Biochemist: Our target is the RNA polymerase subunit sigma-70 from an unclassified Candidatus Latescibacteria, possibly only one domain of it. Sigma factors help bacterial RNA polymerase recognize promoters. The binder is a 63-residue, three-helix miniprotein.
Target sequence: MTISKDDRETFERMVDKYEKPIFNVVFRMVNDYEDAMDITQTTFVKAYENLHRYDPTHKFFSWLYKIAVNESLNHINKRKRSARLNRDFALGQKTPDEYFTQSETAEQIQDGLMALKFDYRVVVILRHFLSFSYREISEILGIPEKTTKSRLYTGRQQLRDVLVRQGYAR
Starting binder sequence: MSVEELVRIVVDFINEKISSGEISPEEAIKLMKLAYKILKSSDSGDKRKVRRQLWRLLRFLLS

This is the structural model for those sequences.
Amino acid sequence: MTISKDDRETFERMVDKYEKPIFNVVFRMVNDYEDAMDITQTTFVKAYENLHRYDPTHKFFSWLYKIAVNESLNHINKRKRSARLNRDFALGQKTPDEYFTQSETAEQIQDGLMALKFDYRVVVILRHFLSFSYREISEILGIPEKTTKSRLYTGRQQLRDVLVRQGYAR
Amino acid sequence: MSVEELVRIVVDFINEKISSGEISPEEAIKLMKLAYKILKSSDSGDKRKVRRQLWRLLRFLLS
């Protein structure tokens, strides 16, 4: 497929601006560096295939983040199916110390996020780690703002409960 | 996503940069040869590594 100069430049700016933020949200969703790299790259390949749909004056981030969230969910569902087949596939541990180490608190929160169901995990990540507004989250997920608010309330409570049970909060 | 989808994107960018005059024909030949070498290595079955190499090449073209 031949790409126009305008579409090429749009894609260049999109990758330059969003690759790191997209990787960060995906990593928090799936908690595996290599899987997050794959999902991030797939996200941008899908964005490239649909560039002609974009108005450069609009917010690219909502559609791009929607792709990233959907690909993260697809990955999680695929991994659940594989885990059932293998039964003992619990080796999703980090590779030893080859990337920037976050604080112990940040790791504790990440563990708590992984305990949440996807629908709650995603709204908590988008709101509290990416600082999106309720309206922006609703646009990304394709859900009403009332649903976003409800899921955030429940998601925050579930995260707090998990962190309390694990001894990290009161 | 497949190795082939990434190669197509890399080739699209090389071709557009030739047409715009941003790279010389000599540079384009070197980049096409590199993309082909990376694609050929996918026959060994390490497709994740190949995708990482192709992504790095694409990031170079975007810089």
């Amino acid at each position: 497929m031949t790409i126009s100069k305008d579409d090429r430049e749009t894609f260049e700016r999109m990758v330059d601006k969003y690759e790191k933020p997209i990787f960060n949200v995906v990593f928090r969703m799936v908690n595996d560096y290599e899987d997050a790299m794959d999902i991030t790259q797939t996200t941008f390949v899908k964005a490239y295939e649909n560039l002609h749909r974009y108005d450069p004056t609009h917010k690219f981030f909502s559609w791009l983040y929607k792709i990233a969230v959907n690909e993260s969910l697809n990955h999680i569902n695929k991994r659940k199916r594989s885990a059932r087949l293998n039964r003992d596939f619990a080796l999703g541990q980090k590779t030893p110390d080859e990337y920037f180490t976050q604080s112990e608190t940040a790791e504790q929160i990440q563990d708590g996020l992984m305990a949440l169901k996807f629908d709650y995990r995603v709204v908590v990540i988008l709101r509290h780690f990416l600082s999106f507004s309720y309206r922006e989250i609703s646009e990304i997920l394709g859900i009403p703002e009332k649903t976003t608010k409800s899921r955030l309330y429940t998601g925050r409570q579930q995260l707090r409960d998990v962190l309390v049970r694990q001894g990290y909060a009161r | 996503m497949s190795v082939e989808e990434l190669v197509r994107i890399v080739v699209d960018f090389i071709n557009e940069k030739i047409s715009s005059g941003e790279i010389s024909p000599e540079e384009a030949i070197k980049l096409m040869k590199l993309a082909y070498k990376i694609l050929k290595s996918s026959d060994s079955g390490d497709k994740r590594k190949v995708r990482r190499q192709l992504w790095r090449l694409l990031r170079f073209l975007l810089s």
How does the starting design sit?

Structural biologist: One caution first: nobody has measured binding here, and both the structures and the effects we discuss come from a structure prediction model. In the modelled complex, binder helices 1 and 3 lie against two target helical stretches, roughly Arg8 to Glu19 and Glu34 to Glu49, and helix 1 also meets the target's N-terminal loop. From helix 1, binder Ile9 and Phe13 supply greasy contacts, Phe13 reaching target Ile3, Phe11 and Tyr48. From helix 3, binder Arg48, Arg52 and Arg59 face target acids, while Trp55 nestles among Val15, Glu19, Gln41 and Phe44. One awkward spot is binder Glu5, which sits close to target Glu49, acid beside acid.

Biochemist: Start with K33A, in helix 2. Lys33 has no steady contact with the target. Does losing its charge and length matter?

Structural biologist: Predicted binding is essentially unchanged, so the starting design remains the parent. Ala33 makes no steady target contact either. The likely reason is simply that this side chain is not part of the interface.

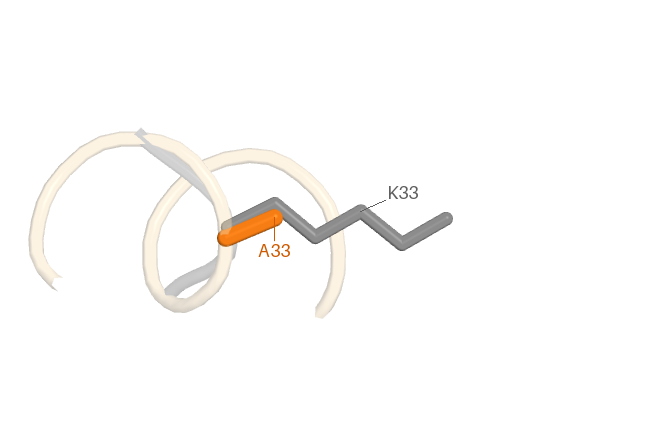
Close-up of K33A, with the old side chain in gray and the new one in orange; no target residue, which would be blue, is close enough to be drawn. Only one of the repeated predictions is pictured each time, with dashes for its possible hydrogen bonds; the text follows the consensus of the predictions, so the two can differ.

Biochemist: Next, a double variant, E16S with R51L. Glu16, in helix 1, packs against target Ile3, Lys5 and Arg8 and forms a salt bridge with Arg8. Arg51, in helix 3, only grazes Asp38 and Gln41. What happens when both change?

Structural biologist: This variant is predicted to bind better, and it becomes the parent. Ser16 gives up the salt bridge but hydrogen-bonds to Arg8 and to the backbone of Ile3, while Leu51 just skims Gln41. Serine is small and polar, which may suit this tight spot, but the contacts don't fully explain the gain. Since the two substitutions came together, neither can claim it.

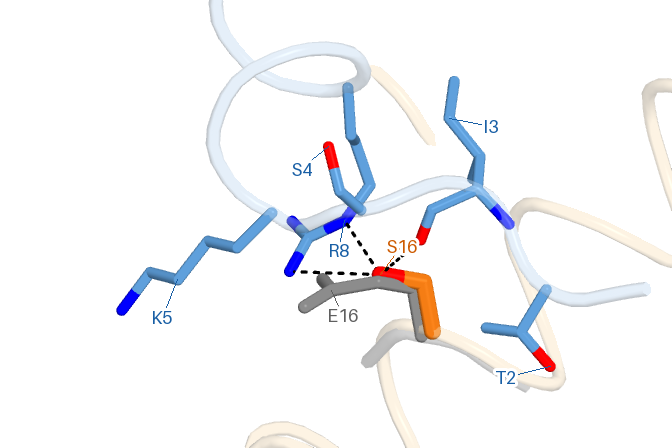
Close-up of E16S, with target residues Thr2, Ile3, Ser4, Lys5 and Arg8.

Biochemist: On that new parent, consider L58F in helix 3. Leu58 has only a glancing contact with target Phe11. Could an aromatic ring do more?

Structural biologist: The variant is inferior by the score, so the parent stays. Phe58 does pack against Phe11, so the listed contacts improve while the prediction gets worse. They don't explain the result; the added bulk may carry a cost elsewhere, but that is only a guess.

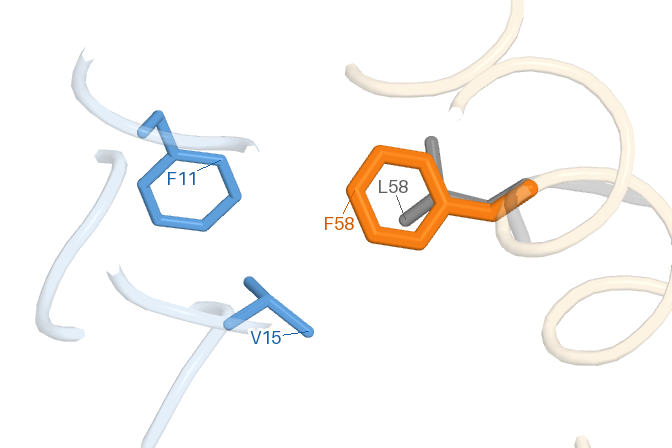
Close-up of L58F, with target residues Phe11 and Val15.

Biochemist: Now R48I, also in helix 3. Arg48 packs on target Glu34 and forms salt bridges with Asp35 and Asp38. Isoleucine keeps some bulk but drops the charge.

Structural biologist: The substitution is predicted to be severely damaging, and it is not carried forward. The model finds no placement of this variant that can be trusted, so there are no new contacts to describe. A probable reason is that isoleucine, being uncharged, cannot pair with those acids.

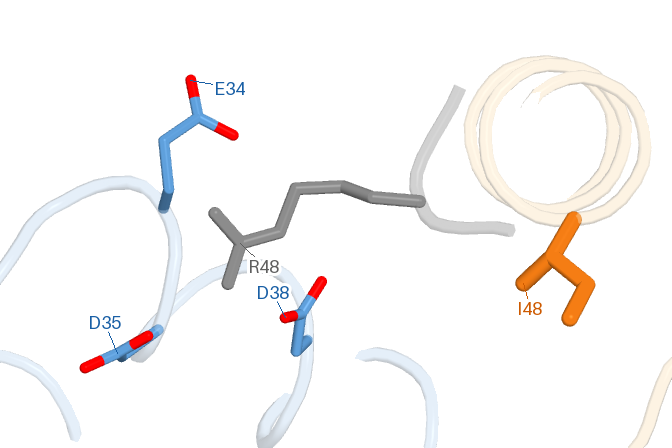
Close-up of R48I, the variant laid onto the earlier design's pose, with target residues Glu34, Asp35 and Asp38.

Biochemist: What about N15E, in helix 1? Asn15 merely brushes target Thr2, and glutamate would add a negative charge.

Structural biologist: It is predicted to be tolerated, with no real change, and the parent is kept. Glu15 has no steady contact with the target. The position seems to lie at the margin of the interface, where the new charge finds neither a partner nor a clash.

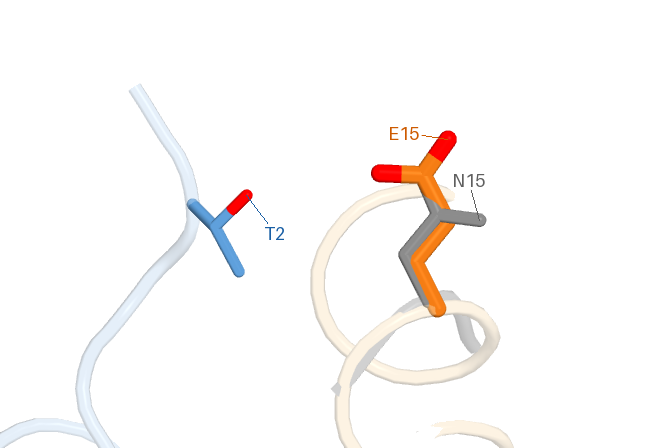
Close-up of N15E, with target residue Thr2.

Biochemist: I9T changes a more central residue of helix 1. Ile9 packs on target Val45 and Tyr48. Threonine is smaller and carries a hydroxyl group.

Structural biologist: Predicted binding is sharply reduced, so Ile9 stays in the parent. Thr9 still touches Tyr48 but loses Val45, and binder Trp55 also loses its packing on Glu19. Threonine is probably too polar for this greasy contact.

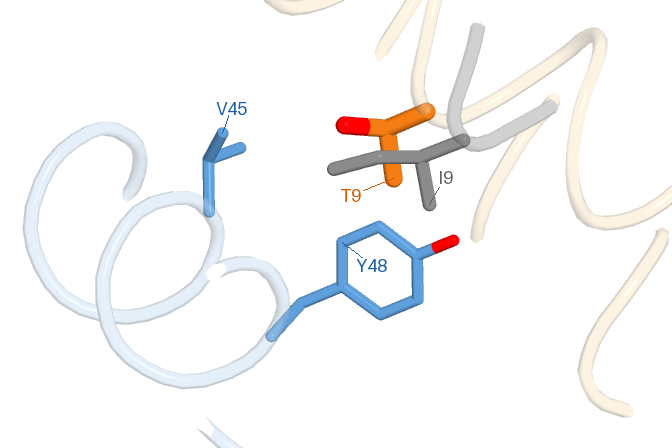
Close-up of I9T, with target residues Val45 and Tyr48.

Biochemist: Near the start of helix 1, S2I replaces a serine that has no steady target contact. Its neighbour Met1 is the one packing on target Gln41, Thr42 and Val45. Does an isoleucine help or get in the way?

Structural biologist: By the score this variant is superior, and it is the new parent. Ile2 packs on Thr42 and Val45, taking over from Met1, which loses all three of its contacts. Binder Leu6 now reaches Val45 as well, and Trp55 gains Val15. The likely benefit is a greasy side chain placed against the greasy surface of Val45.

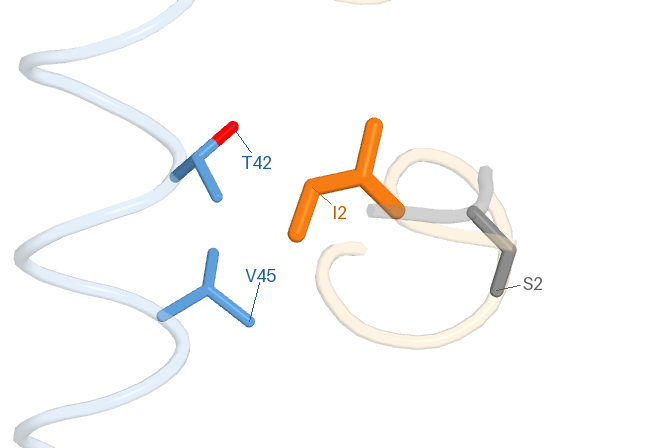
Close-up of S2I, with target residues Thr42 and Val45.

Biochemist: Another pair: F13L in helix 1 with E22N in the loop that follows. In the current parent, Phe13 packs on target Ile3, Arg8, Phe11 and Tyr48, and Glu22 forms a salt bridge with Arg8.

Structural biologist: Together they are predicted to bind worse, and the parent is unchanged. Leu13 is left with a faint touch on Glu12, and Asn22 has no steady contact. Leucine lacks the aromatic ring and asparagine lacks the charge, so either loss could contribute. This variant alone cannot apportion the blame.

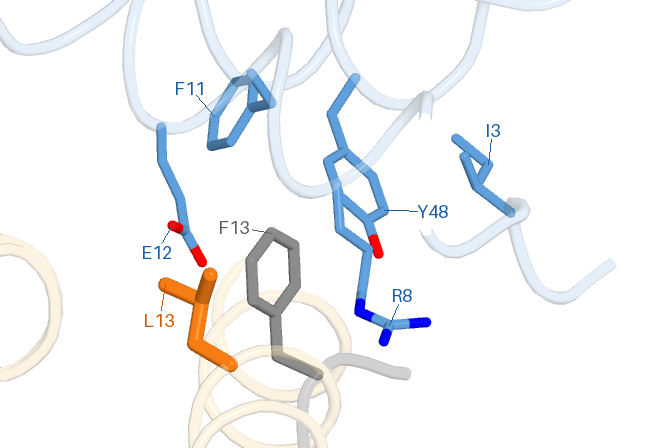
Close-up of F13L, with target residues Ile3, Arg8, Phe11, Glu12 and Tyr48.

Biochemist: R52H, in the middle of helix 3. Arg52 is busy: salt bridges with target Glu34 and Asp38, hydrogen bonds to Gln41 and to the backbone of Glu34, and packing on Met37. Can histidine stand in?

Structural biologist: Not fully; the variant is predicted to bind worse, and Arg52 is retained. His52 still packs on Met37 and hydrogen-bonds to Asp38, but its links to Glu34 and Gln41 are gone. Histidine is shorter and less reliably charged, which plausibly accounts for the loss.

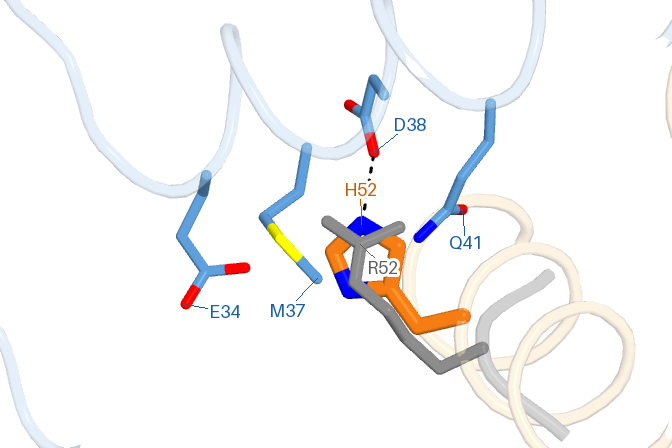
Close-up of R52H, with target residues Glu34, Met37, Asp38 and Gln41.

Biochemist: Same position, same parent, but R52M. Methionine is long and flexible, with no charge at all.

Structural biologist: This one is predicted to be strongly damaging, and it is set aside. Met52 only grazes Gln41. Binder Arg48 picks up a salt bridge with Glu34, yet that does not rescue the prediction. Length without charge or hydrogen-bonding ability appears to be a poor match for these acids.

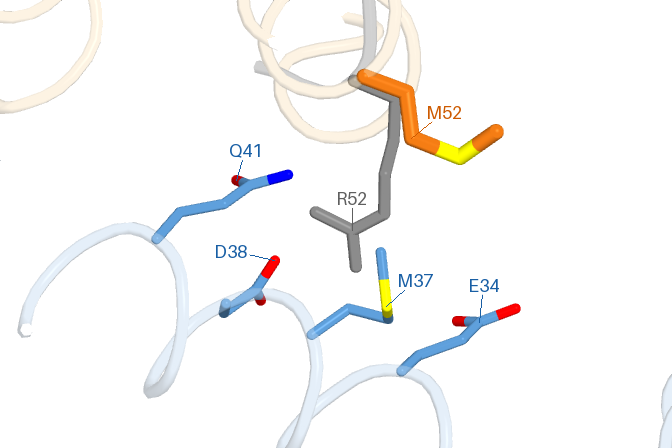
Close-up of R52M, with target residues Glu34, Met37, Asp38 and Gln41.

Biochemist: Back to helix 1 with I9F. Ile9 still packs on Val45 and Tyr48 in this parent. If a greasy residue is wanted, would a larger one serve?

Structural biologist: Predicted binding falls steeply, and the parent keeps Ile9. The model offers no dependable placement for this variant, so what Phe9 would touch is unknown. Phenylalanine may simply be too big for the space that isoleucine fills.

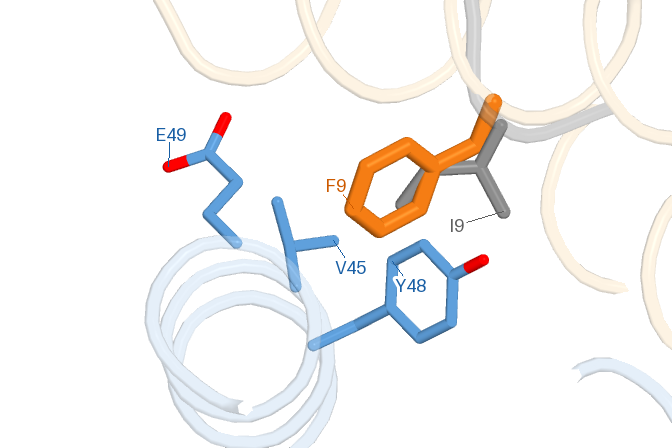
Close-up of I9F, with target residues Val45, Tyr48 and Glu49.

Biochemist: Then E5R, one turn earlier in helix 1. Glu5 packs on target Val45 but sits close to Glu49, with like charges facing each other. Arginine reverses the binder's charge.

Structural biologist: The substitution is predicted to be advantageous and enters the parent. Arg5 forms a salt bridge with Glu49, at the price of the packing on Val45. Replacing a repulsion with an attraction is the natural explanation. Elsewhere, Phe13 gains Glu12, while Arg59 loses a salt bridge with Asp16.

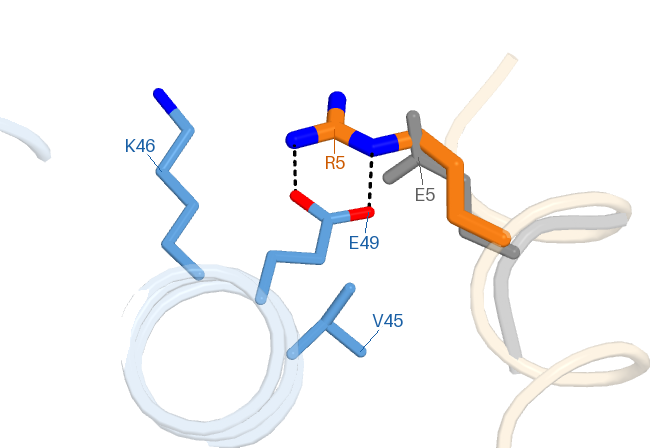
Close-up of E5R, with target residues Val45, Lys46 and Glu49.

Biochemist: With Arg5 in place, take I9V. Ile9 touches Val45 and Tyr48, and valine is one carbon shorter but still greasy.

Structural biologist: Predicted binding is about the same, so the parent does not change. Val9 keeps Tyr48 but loses Val45, just as Thr9 did. Valine and threonine are similar in size, so the greasy character is probably what counts, though threonine was tried on an earlier parent.

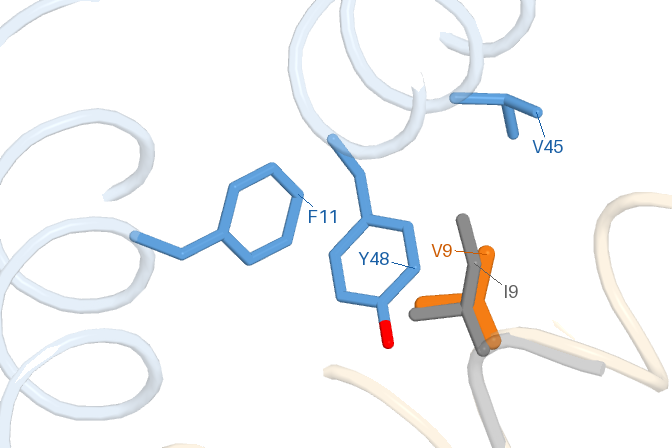
Close-up of I9V, with target residues Phe11, Val45 and Tyr48.

Biochemist: Now I9V together with L6M, both in helix 1. Leu6 packs on target Val45, and Ile9 on Val45 and Tyr48.

Structural biologist: No meaningful difference is predicted, and the parent stands. Met6 still packs on Val45, and Val9 on Tyr48. Both replacements remain greasy, which fits their being tolerated.

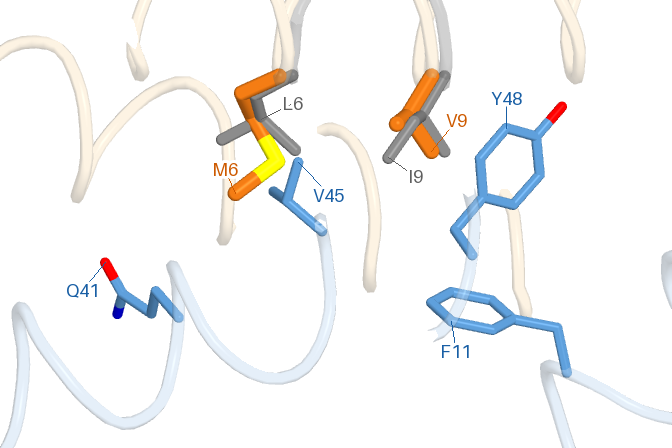
Close-up of I9V and L6M, with target residues Phe11, Gln41, Val45 and Tyr48.

Biochemist: And I9V paired with R52H? Ile9 has the contacts just mentioned. Arg52 still bridges Glu34 and Asp38, hydrogen-bonds to Gln41 and the backbone of Glu34, and packs on Met37.

Structural biologist: The pair is predicted to bind far worse, and neither substitution is kept. Val9 holds on to Tyr48, while His52 retains only a hydrogen bond to Asp38. Valine alone was neutral on this parent, so the loss of arginine probably matters most. Still, R52H by itself was tested on an earlier parent and cost less, so the two changes may compound each other.

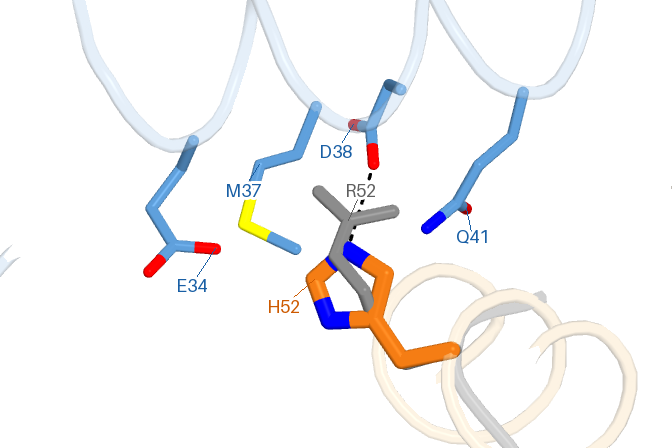
Close-up of R52H, with target residues Glu34, Met37, Asp38 and Gln41.

Biochemist: F13H puts a different ring in helix 1. Phe13 now packs on target Ile3, Arg8, Phe11, Glu12 and Tyr48.

Structural biologist: The variant is inferior by the score, and Phe13 remains. His13 keeps Arg8, Phe11 and Tyr48 but loses Ile3 and Glu12. Histidine is aromatic but more polar, which likely suits this greasy pocket less well.

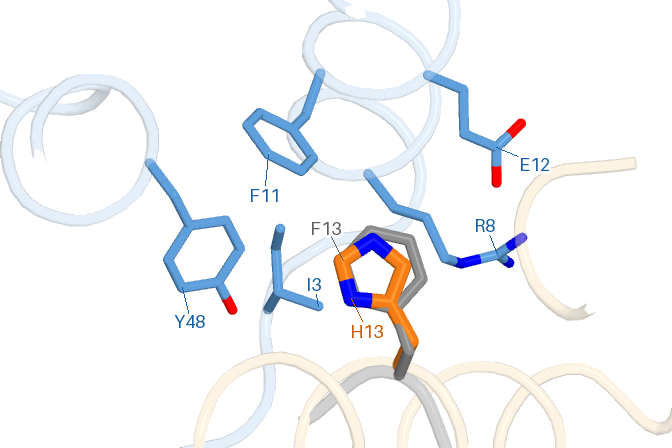
Close-up of F13H, with target residues Ile3, Arg8, Phe11, Glu12 and Tyr48.

Biochemist: So which design comes out on top?

Structural biologist: The parent that includes E5R. It carries S2I, E5R, E16S and R51L, and is predicted to bind far better than the starting design.
Final binder sequence: MIVERLVRIVVDFINSKISSGEISPEEAIKLMKLAYKILKSSDSGDKRKVLRQLWRLLRFLLS

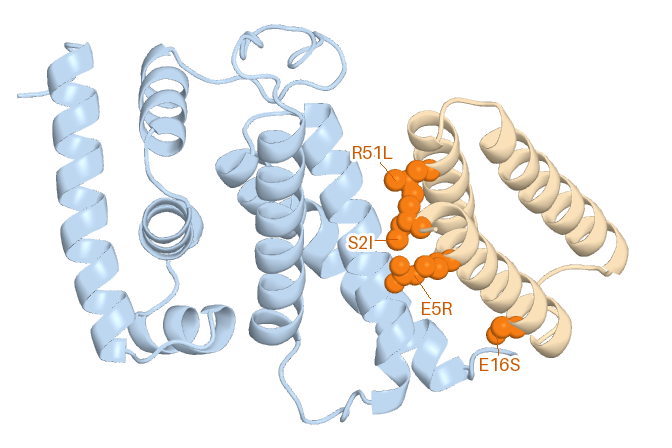
The whole final complex, with the target in pale blue, the binder in pale orange, and the side chains that differ from the start as orange spheres.

Biochemist: What, then, does this target want from a binder?

Structural biologist: The predictions favor two kinds of contact side by side. Along helix 1, they favor greasy side chains at positions 2, 6 and 9, facing target Val45 and its surroundings. Position 9 accepts isoleucine or valine, but not polar threonine or bulky phenylalanine. Position 13 favors phenylalanine, which touches Ile3, Phe11 and Tyr48; histidine is worse, and leucine was worse in company with E22N.

The second theme is positive charge against the target's acids. Arginine at position 5 answers Glu49, where glutamate was a liability. In helix 3, Arg48 and Arg52 meet Glu34, Asp35 and Asp38; uncharged replacements there are predicted to be very costly, and histidine at 52 is only a partial substitute. Trp55 and Arg59 also make substantial contacts, but they were never varied, so their importance is inferred from the model alone.

Some points stay open. Ser16 and Leu51 arrived together, so their separate worth is unknown, as is that of Glu22, which pairs with Arg8. Leucine is preferred to phenylalanine at 58, for reasons the contacts don't reveal. Positions 15 and 33 tolerated the one change each received, so they look like freer places to adjust other properties. Above all, avoid placing acids beside Glu49, stripping charge from Arg48 or Arg52, or putting polar or oversized residues at position 9.